The target is large ribosomal subunit protein uL23.

Target sequence: MKNIYGVLKGPVLTEKAAILQEIDGQVVFKVHPKSNKIEIKRAIELMFDVKVKDVRTASMRGKEKRVGKTVGQTKEWKKAYVSLAEGEINFTDEI

Starting minibinder sequence: PSEAAVRFALRHAMLLNYRADELGASHAEIERLGRMYARELRRMDPDALRVFEAEVQRILDEIDQ

Predicted structure:
Amino acid sequence: MKNIYGVLKGPVLTEKAAILQEIDGQVVFKVHPKSNKIEIKRAIELMFDVKVKDVRTASMRGKEKRVGKTVGQTKEWKKAYVSLAEGEINFTDEI
Amino acid sequence: PSEAAVRFALRHAMLLNYRADELGASHAEIERLGRMYARELRRMDPDALRVFEAEVQRILDEIDQ
Repeated sequence: MKNIYGVLKGPVLTEKAAILQEIDGQVVFKVHPKSNKIEIKRAIELMFDVKVKDVRTASMRGKEKRVGKTVGQTKEWKKAYVSLAEGEINFTDEI
Repeated sequence: PSEAAVRFALRHAMLLNYRADELGASHAEIERLGRMYARELRRMDPDALRVFEAEVQRILDEIDQ
């Protein structure tokens, strides 16, 4: 996608994500479903002033929602697992 | 635009997305915060403002859907 400002949608702050960061040093982000690894790397490096070593992504399905009698689906999203070569990211300071 | 302005815009666009998507912030709340951040960004570097404001509008449009 062309708009780097829409790439990063926020941290993933689950217990599983916290364990992954402790064990593997990976930080987990929610990102735009149309973003790619190059855009994600660039956005993180600019936003946090770090060097990214690797980005891995997983596509996530939307959840069901109900509007009256109609059942729809929330928007899909993408999860990004980011390892850092230099620097650190601390979400409690950023949010 | 300057590097500091780009970083500011990126961080605050992400914060607004998070508030809308995860915390259930209303259209009015996102609009108010977006105006506040845009005012500060204008002081830092007006060249970064247009893209930031476009991203805020995109977030607002998604809330209204």

All structures and outcomes here are computed predictions, and none has been tested at the bench.

## Trial 1: R58L

R58L ranks higher than the starting design and becomes the incumbent. The arginine, on binder helix 3, only grazes target N3, and the leucine makes no lasting contact with the target. The gains appear elsewhere: binder A13 and F52 now lie against target Y5, and binder E55 against target G6. The benefit is probably indirect, perhaps from leucine helping the helices settle together.

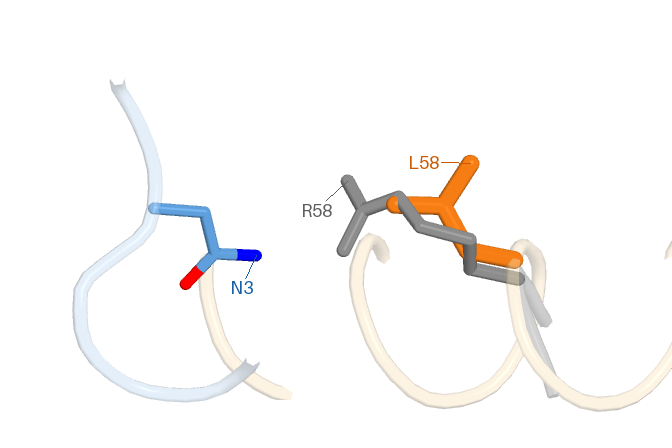
R58L near target N3, with the old side chain in gray, the new one in orange and target residues in blue. Only one of the repeated predictions is pictured each time, with dashes for its possible hydrogen bonds; the discussion ignores those that don't recur across predictions.

## Trial 2: F52L

F52L scores far below the incumbent and is dropped. The phenylalanine on helix 3 rests against target Y5, whereas the leucine variant cannot be placed on the target with confidence. Both side chains are hydrophobic, so the ring's size and shape may be what matters, possibly for the binder's own packing as much as for the contact.

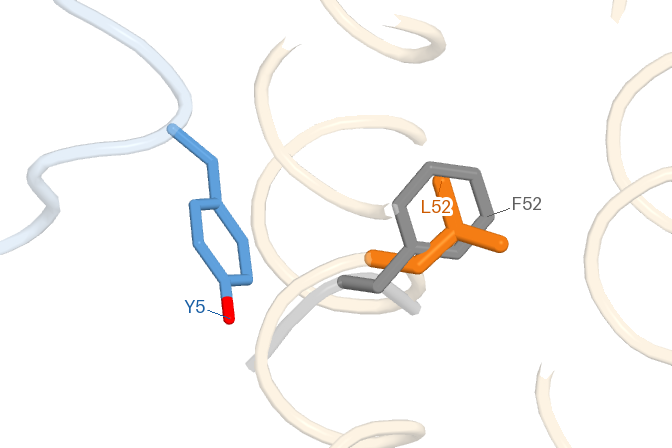
F52L beside target Y5, with the variant laid onto the earlier design's pose.

## Trial 3: V51I+E62D

With V51I+E62D the design ranks far lower, and neither edit is kept. Both helix 3 positions retain their partners, I51 touching target Y5 and D62 forming a salt bridge with target K75. However, binder A13 and F52 come away from target Y5, and binder N17 loses its hydrogen bond to target K9. The shorter aspartate might pull the binder out of place to reach its lysine, but this trial cannot separate the edits.

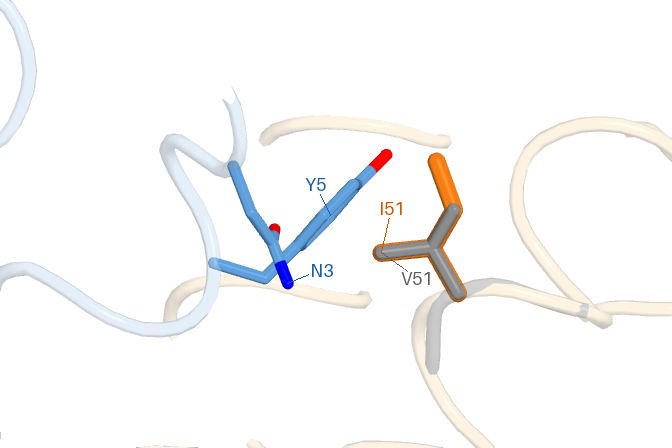
V51I near target N3 and Y5, with the old binder laid onto the new pose.

## Trial 4: L15I

L15I scores about level with the incumbent, which stays. The leucine on helix 1 just brushes target E94 and I95, and the isoleucine has no consistent partner. This looks like a rim position with little contact to lose.

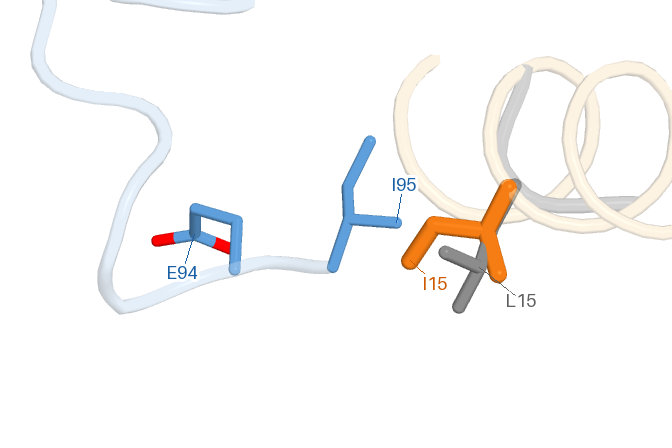
L15I with target E94 and I95.

## Trial 5: L15Y+Y18T+V51I

L15Y+Y18T+V51I is predicted to bind far worse and is discarded. Binder Y18 lays its ring against target P11 and I95; threonine replaces that with a hydrogen bond to the backbone of target K9. Neither Y15 nor I51 holds on to the target, and the whole binder shifts. Binder N17 trades its hydrogen bond to target K9 for the backbone of target Y5 and L8, binder M14 leaves target K9 and meets F29, and binder R11 loses its salt bridge to target E94. The new hydrogen bonds apparently do not repay the lost packing, though no single edit can be blamed.

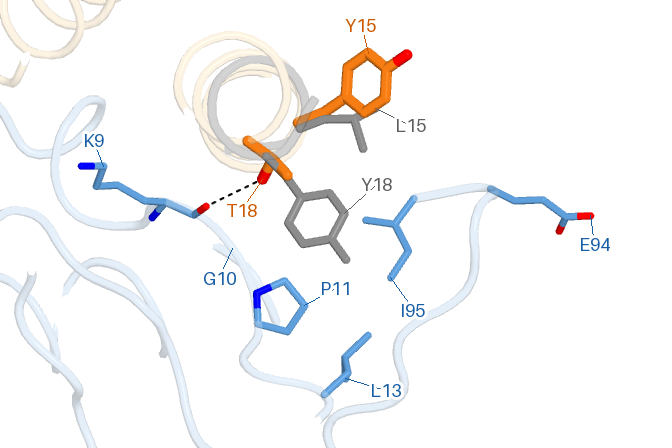
Y18T and L15Y with target K9, P11, E94 and I95.

## Trial 6: R7E+R11E

The double charge reversal R7E+R11E ranks far lower, so both arginines stay. On helix 1, R7 hydrogen bonds to the backbone of target L46, R11 pairs with target E94, and both lean on target M47. Glutamate can supply neither polar interaction: E7 only skims target L46, and E11 keeps just the contact with target M47. Binder V6 now meets target L46, but the extra acids are probably unwelcome near target D49, D93 and E94.

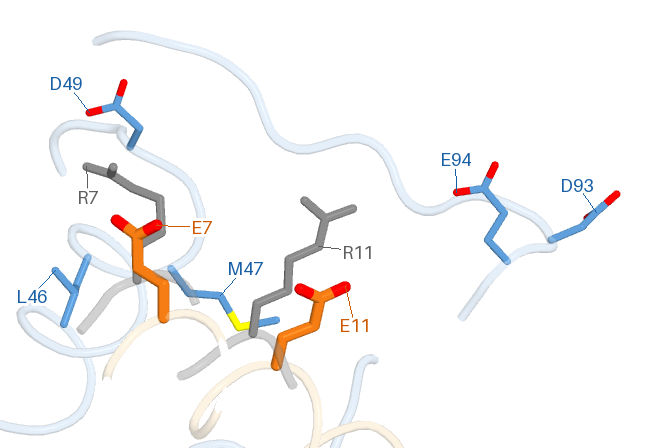
R7E and R11E with target L46, M47, D49, D93 and E94.

## Trial 7: R11N+N17Q

R11N+N17Q scores far below the incumbent and is set aside. Binder N11 still touches target M47 but, being short and neutral, forms no salt bridge with target E94. Binder Q17 preserves the hydrogen bond and packing with target K9, while binder A13 and F52 slip off target Y5. The lost positive charge may be responsible, or the longer amide may nudge helix 1 out of position.

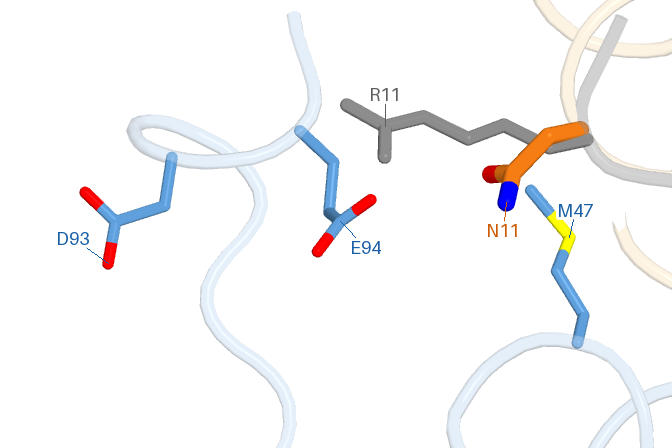
R11N with target M47, D93 and E94.

## Trial 8: D21Y+F52N+E55V

Predicted binding is far worse with D21Y+F52N+E55V, and the incumbent stands. Y21 gives up a salt bridge with target K30 for a glancing touch on target K9. N52 leaves target Y5, and V55 stays against that tyrosine but cannot hydrogen bond to target N3. Binder Y18 also loses target I95. New contacts from binder M14 to target F29 and binder E62 to target K9 do not appear to offset these losses.

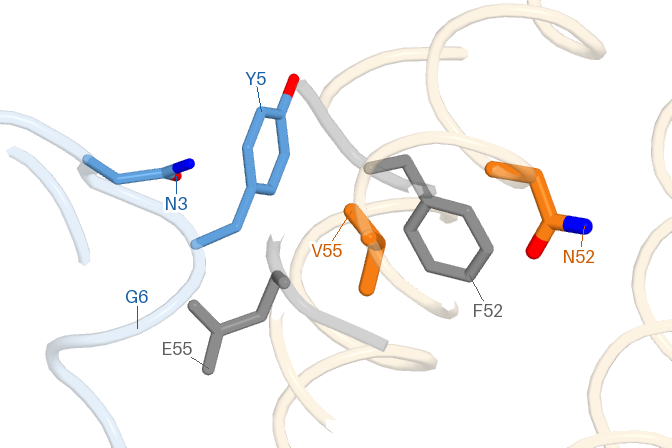
E55V and F52N with target N3, Y5 and G6.

## Trial 9: M14I+E22P+E55G

M14I+E22P+E55G ranks far lower and goes no further. In the incumbent, M14 nestles among target L8, K9, G10 and M47, E22 pairs with target K30, and E55 hydrogen bonds to target N3. The variant has no reliable placement, so its contacts cannot be read. Proline and glycine both tend to destabilize helices, and the damage may extend to the fold itself.

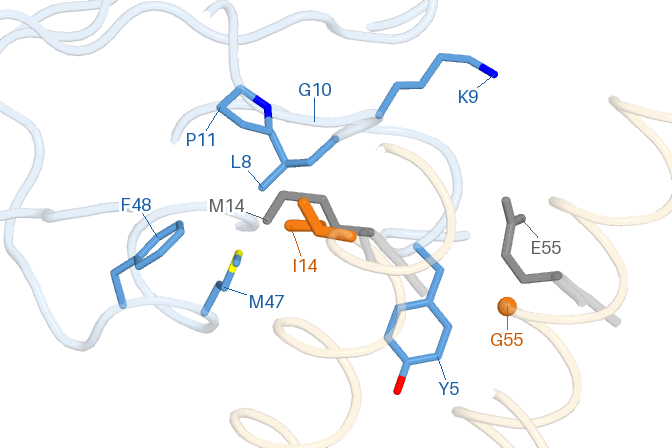
M14I and E55G with target Y5, L8, K9, G10 and M47.

## Trial 10: A13Q+D21P+F52D

The design carrying A13Q+D21P+F52D scores far below the incumbent and is rejected. The edits replace both A13 and F52, nonpolar neighbours of target Y5, and remove the acid that pairs with target K30. No trustworthy docked arrangement emerges. Polar groups around the tyrosine and a proline within helix 1 are each plausible causes.

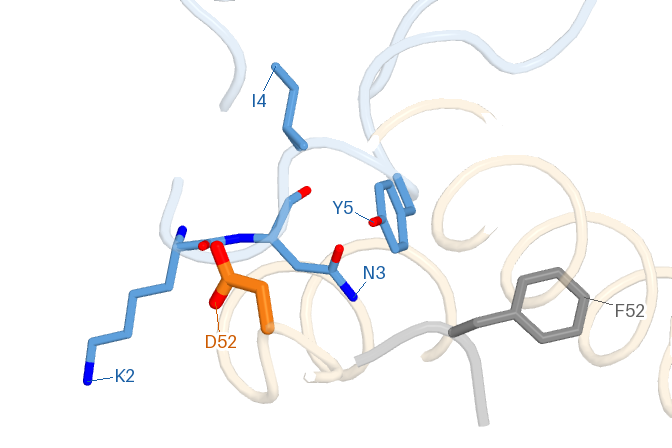
F52D near target K2, N3, I4 and Y5, with the variant laid onto the earlier design's pose.

## Trial 11: E3R+A13L

E3R+A13L is predicted to bind better and takes over as the incumbent. Binder E3 sits close to the like charge of target D49; arginine removes that repulsion, although it hardly touches the aspartate. L13 keeps alanine's contact with target Y5 and offers the ring more hydrophobic surface. Binder E62 gains a salt bridge to target K9, while binder F52 and E55 lose contact with target Y5 and G6, respectively. Both edits make chemical sense, and either could carry the gain.

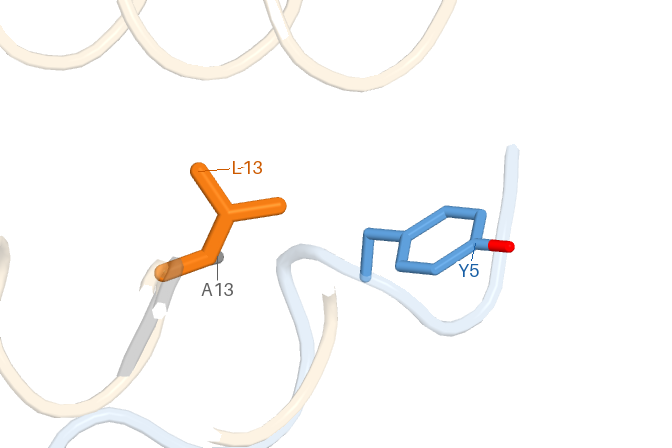
A13L beside target Y5.

## Trial 12: L15S

L15S leaves the ranking essentially unchanged and is not adopted. In this incumbent the leucine lies against target I95. Serine lets that contact go, and binder M14 picks up target F29. Since a small polar residue does about as well, position 15 seems to contribute little.

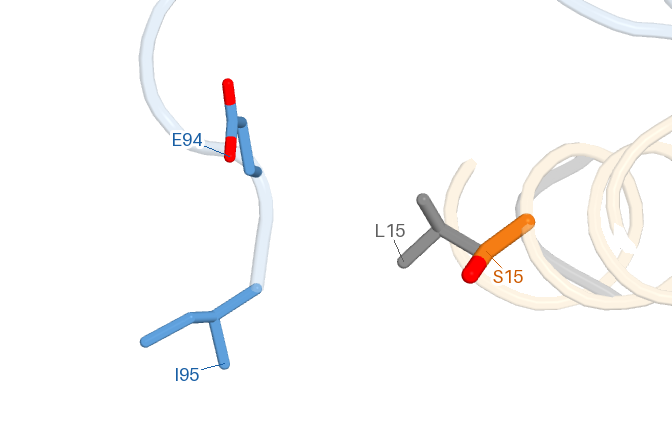
L15S with target E94 and I95.

## Trial 13: N17D+Y18E+E22Q

N17D+Y18E+E22Q ranks far lower, leaving the incumbent in place. Before the edits, N17 hydrogen bonds to target K9, Y18 covers target P11, and E22 pairs with target K30. Afterwards the binder's position is too uncertain to interpret. Acids might seem suited to a surface bearing lysines, but putting one in place of a ring that covers proline is probably costly. Its share of the loss is not isolated.

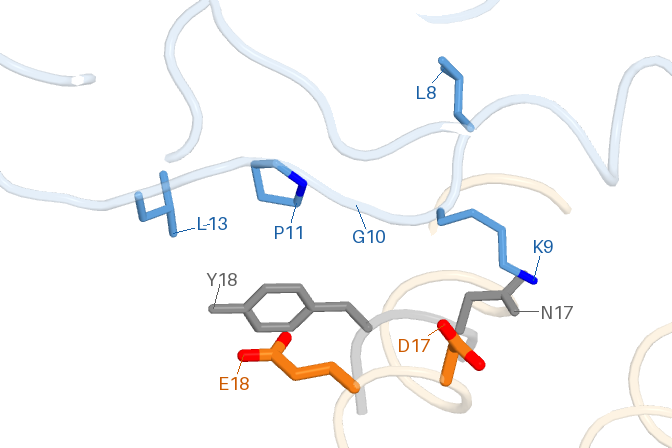
Y18E and N17D with target L8, K9, G10, P11 and L13.

## Trial 14: M14K+E22I+E55I

M14K+E22I+E55I is predicted to bind far worse, and none of the edits is retained. Again the binder finds no convincing position on the target. Lysine would bring a charge into methionine's largely nonpolar site by target L8, G10 and M47, while the isoleucines cannot reproduce the glutamates' polar links to target K30 and N3. Any of these could contribute.

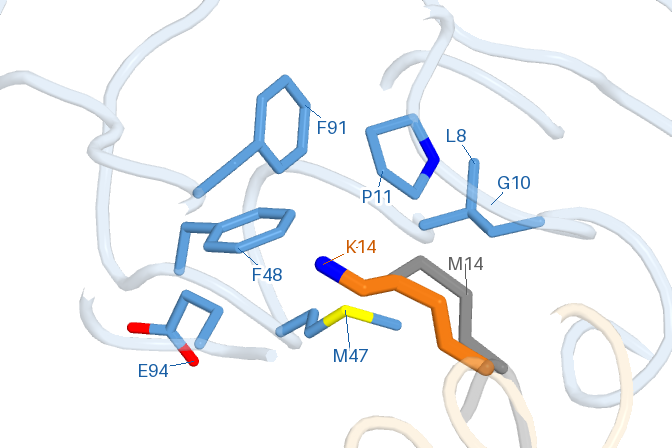
M14K among target L8, G10, P11, M47, F48 and F91, with the variant laid onto the earlier design's pose.

## Trial 15: L15S+V51I

L15S+V51I scores about the same as the incumbent and is not carried forward. Serine again releases target I95, binder M14 reaches target F29, and I51 sits against target Y5 as valine does. Isoleucine is thus tolerated here, which points suspicion at E62D in trial 3, although that trial starts from a different incumbent.

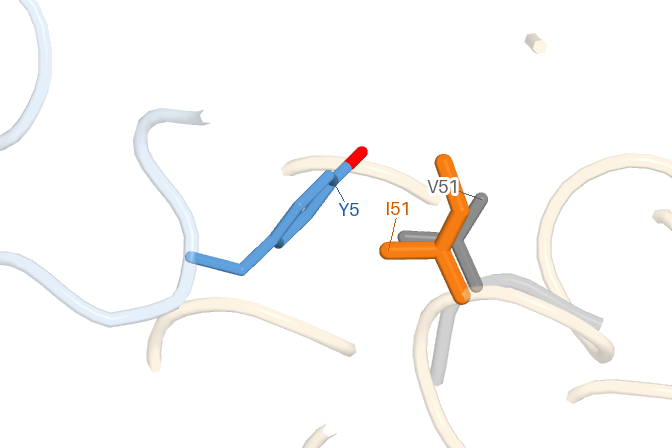
V51I beside target Y5.

## Trial 16: V6I+A48L+L49A

V6I+A48L+L49A scores above the incumbent and replaces it. On helix 1, V6 only grazes target Y5 and L46, whereas I6 rests properly against that leucine. On helix 3, L48 reaches target Y5, which alanine does not, and position 49 has no regular target contact either way. Binder R11 gains contact with target M47 and binder D21 a salt bridge to target K9, while binder E55 comes off target Y5. Fuller hydrophobic coverage of target Y5 and L46 is the likely benefit, but credit belongs to the edits as a set.

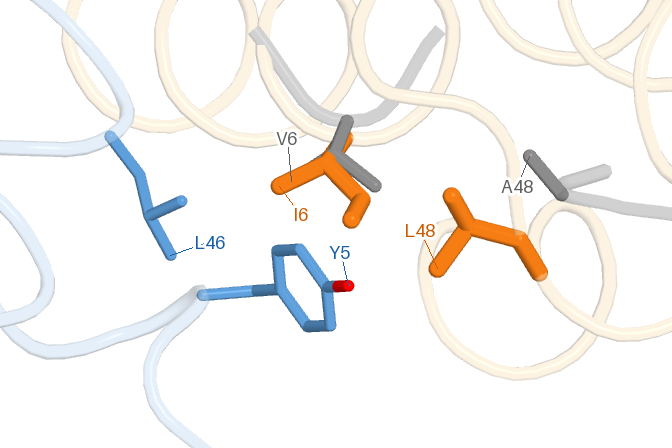
V6I and A48L with target Y5 and L46.

## Trial 17: R11K

R11K ranks on a par with the incumbent, so arginine remains. Lysine keeps the contact with target M47 but loses the salt bridge to target E94, while binder R3 forms one with target D49. The original bridge therefore looks dispensable, or at least replaceable. Alongside the glutamate and asparagine variants, this suggests that a long, positive side chain matters more than the exact pairing, though those variants carry other edits too.

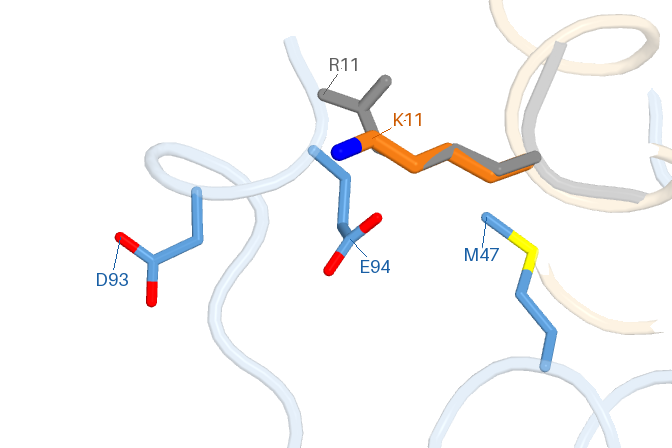
R11K with target M47, D93 and E94.

## Trial 18: I6M+E22Q

Predicted binding is little changed by I6M+E22Q, and the incumbent is kept. M6 holds the contact with target L46 and extends to target Y5, while Q22 reduces the salt bridge with target K30 to a faint touch. Binder R3 gains target L46 and D49, and binder D21 loses target K9. Gains and losses may cancel, or both edits may simply be mild.

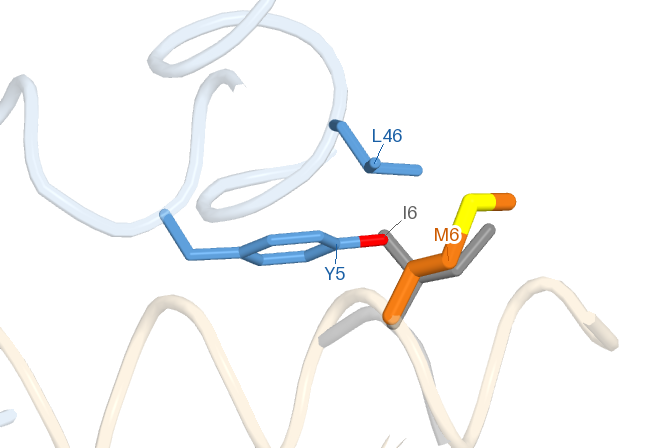
I6M with target Y5 and L46.

## Trial 19: M14W+E62T

M14W+E62T ranks lower than the incumbent and is dropped. Tryptophan keeps target L8, G10 and M47, loses target K9, and spreads onto target P11, F29, F48 and F91. T62 still touches target K75 but forfeits the salt bridges to it and to target K9. Binder R7 loses its hydrogen bond to the backbone of target M47, binder R11 leaves that methionine, and binder D21 parts from target K9. The bulky ring may displace its neighbours, or the missing acid may outweigh a useful ring; the pair cannot tell us which.

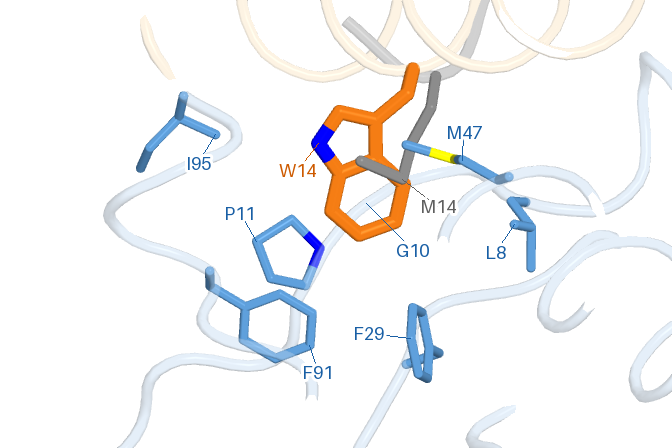
M14W among target L8, G10, P11, F29, M47 and F91.

## The final design

The best design overall is the incumbent from trial 16. It carries E3R+V6I+A13L+A48L+L49A+R58L, ranks far higher than the start, and has a confidently predicted interface.

Final sequence: PSRAAIRFALRHLMLLNYRADELGASHAEIERLGRMYARELRRMDPDLARVFEAEVQLILDEIDQ

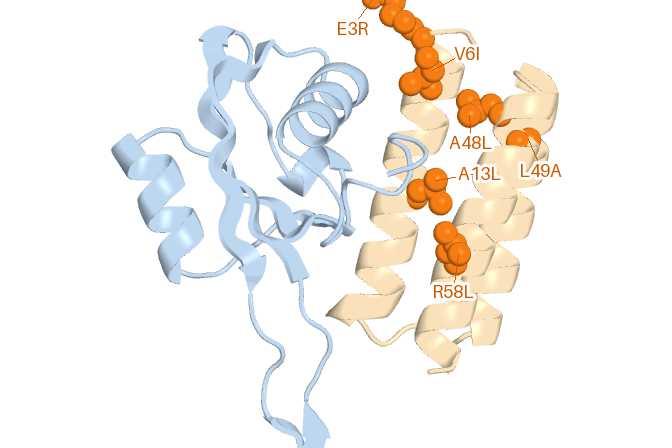
The whole final complex, with the target in pale blue, the binder in pale orange and side chains that differ from the start as orange spheres.

## What this target wants

The predictions favor hydrophobic side chains around target Y5, supplied by binder A9, L10, L13, L48 and V51. Binder I6 and L10 extend that coverage to target L46, binder M14 fits between target M47 and the L8 to G10 stretch, and the aromatic binder Y18 covers target P11 and I95. Phenylalanine is worth keeping at binder position 52, possibly for structural reasons, since it no longer has a steady target contact.

Around this core they favor complementary charges. Positive residues at binder positions 3, 7 and 11 suit the region of target D49 and E94, with binder R7 also hydrogen bonding to the target backbone. Binder D21, E22 and E62 meet the lysines at target positions 9, 30 and 75, and binder E55 hydrogen bonds to target N3. Binder position 15 is permissive, and R11K, V51I and I6M+E22Q can be tolerated.

The predictions disfavor acids at binder positions 7 and 11, loss of the rings at 18 and 52, a charge at 14, a shorter side chain at 62, and proline or glycine within the helices. Only F52L shows its cost in isolation, so the other warnings are inferences from combined edits.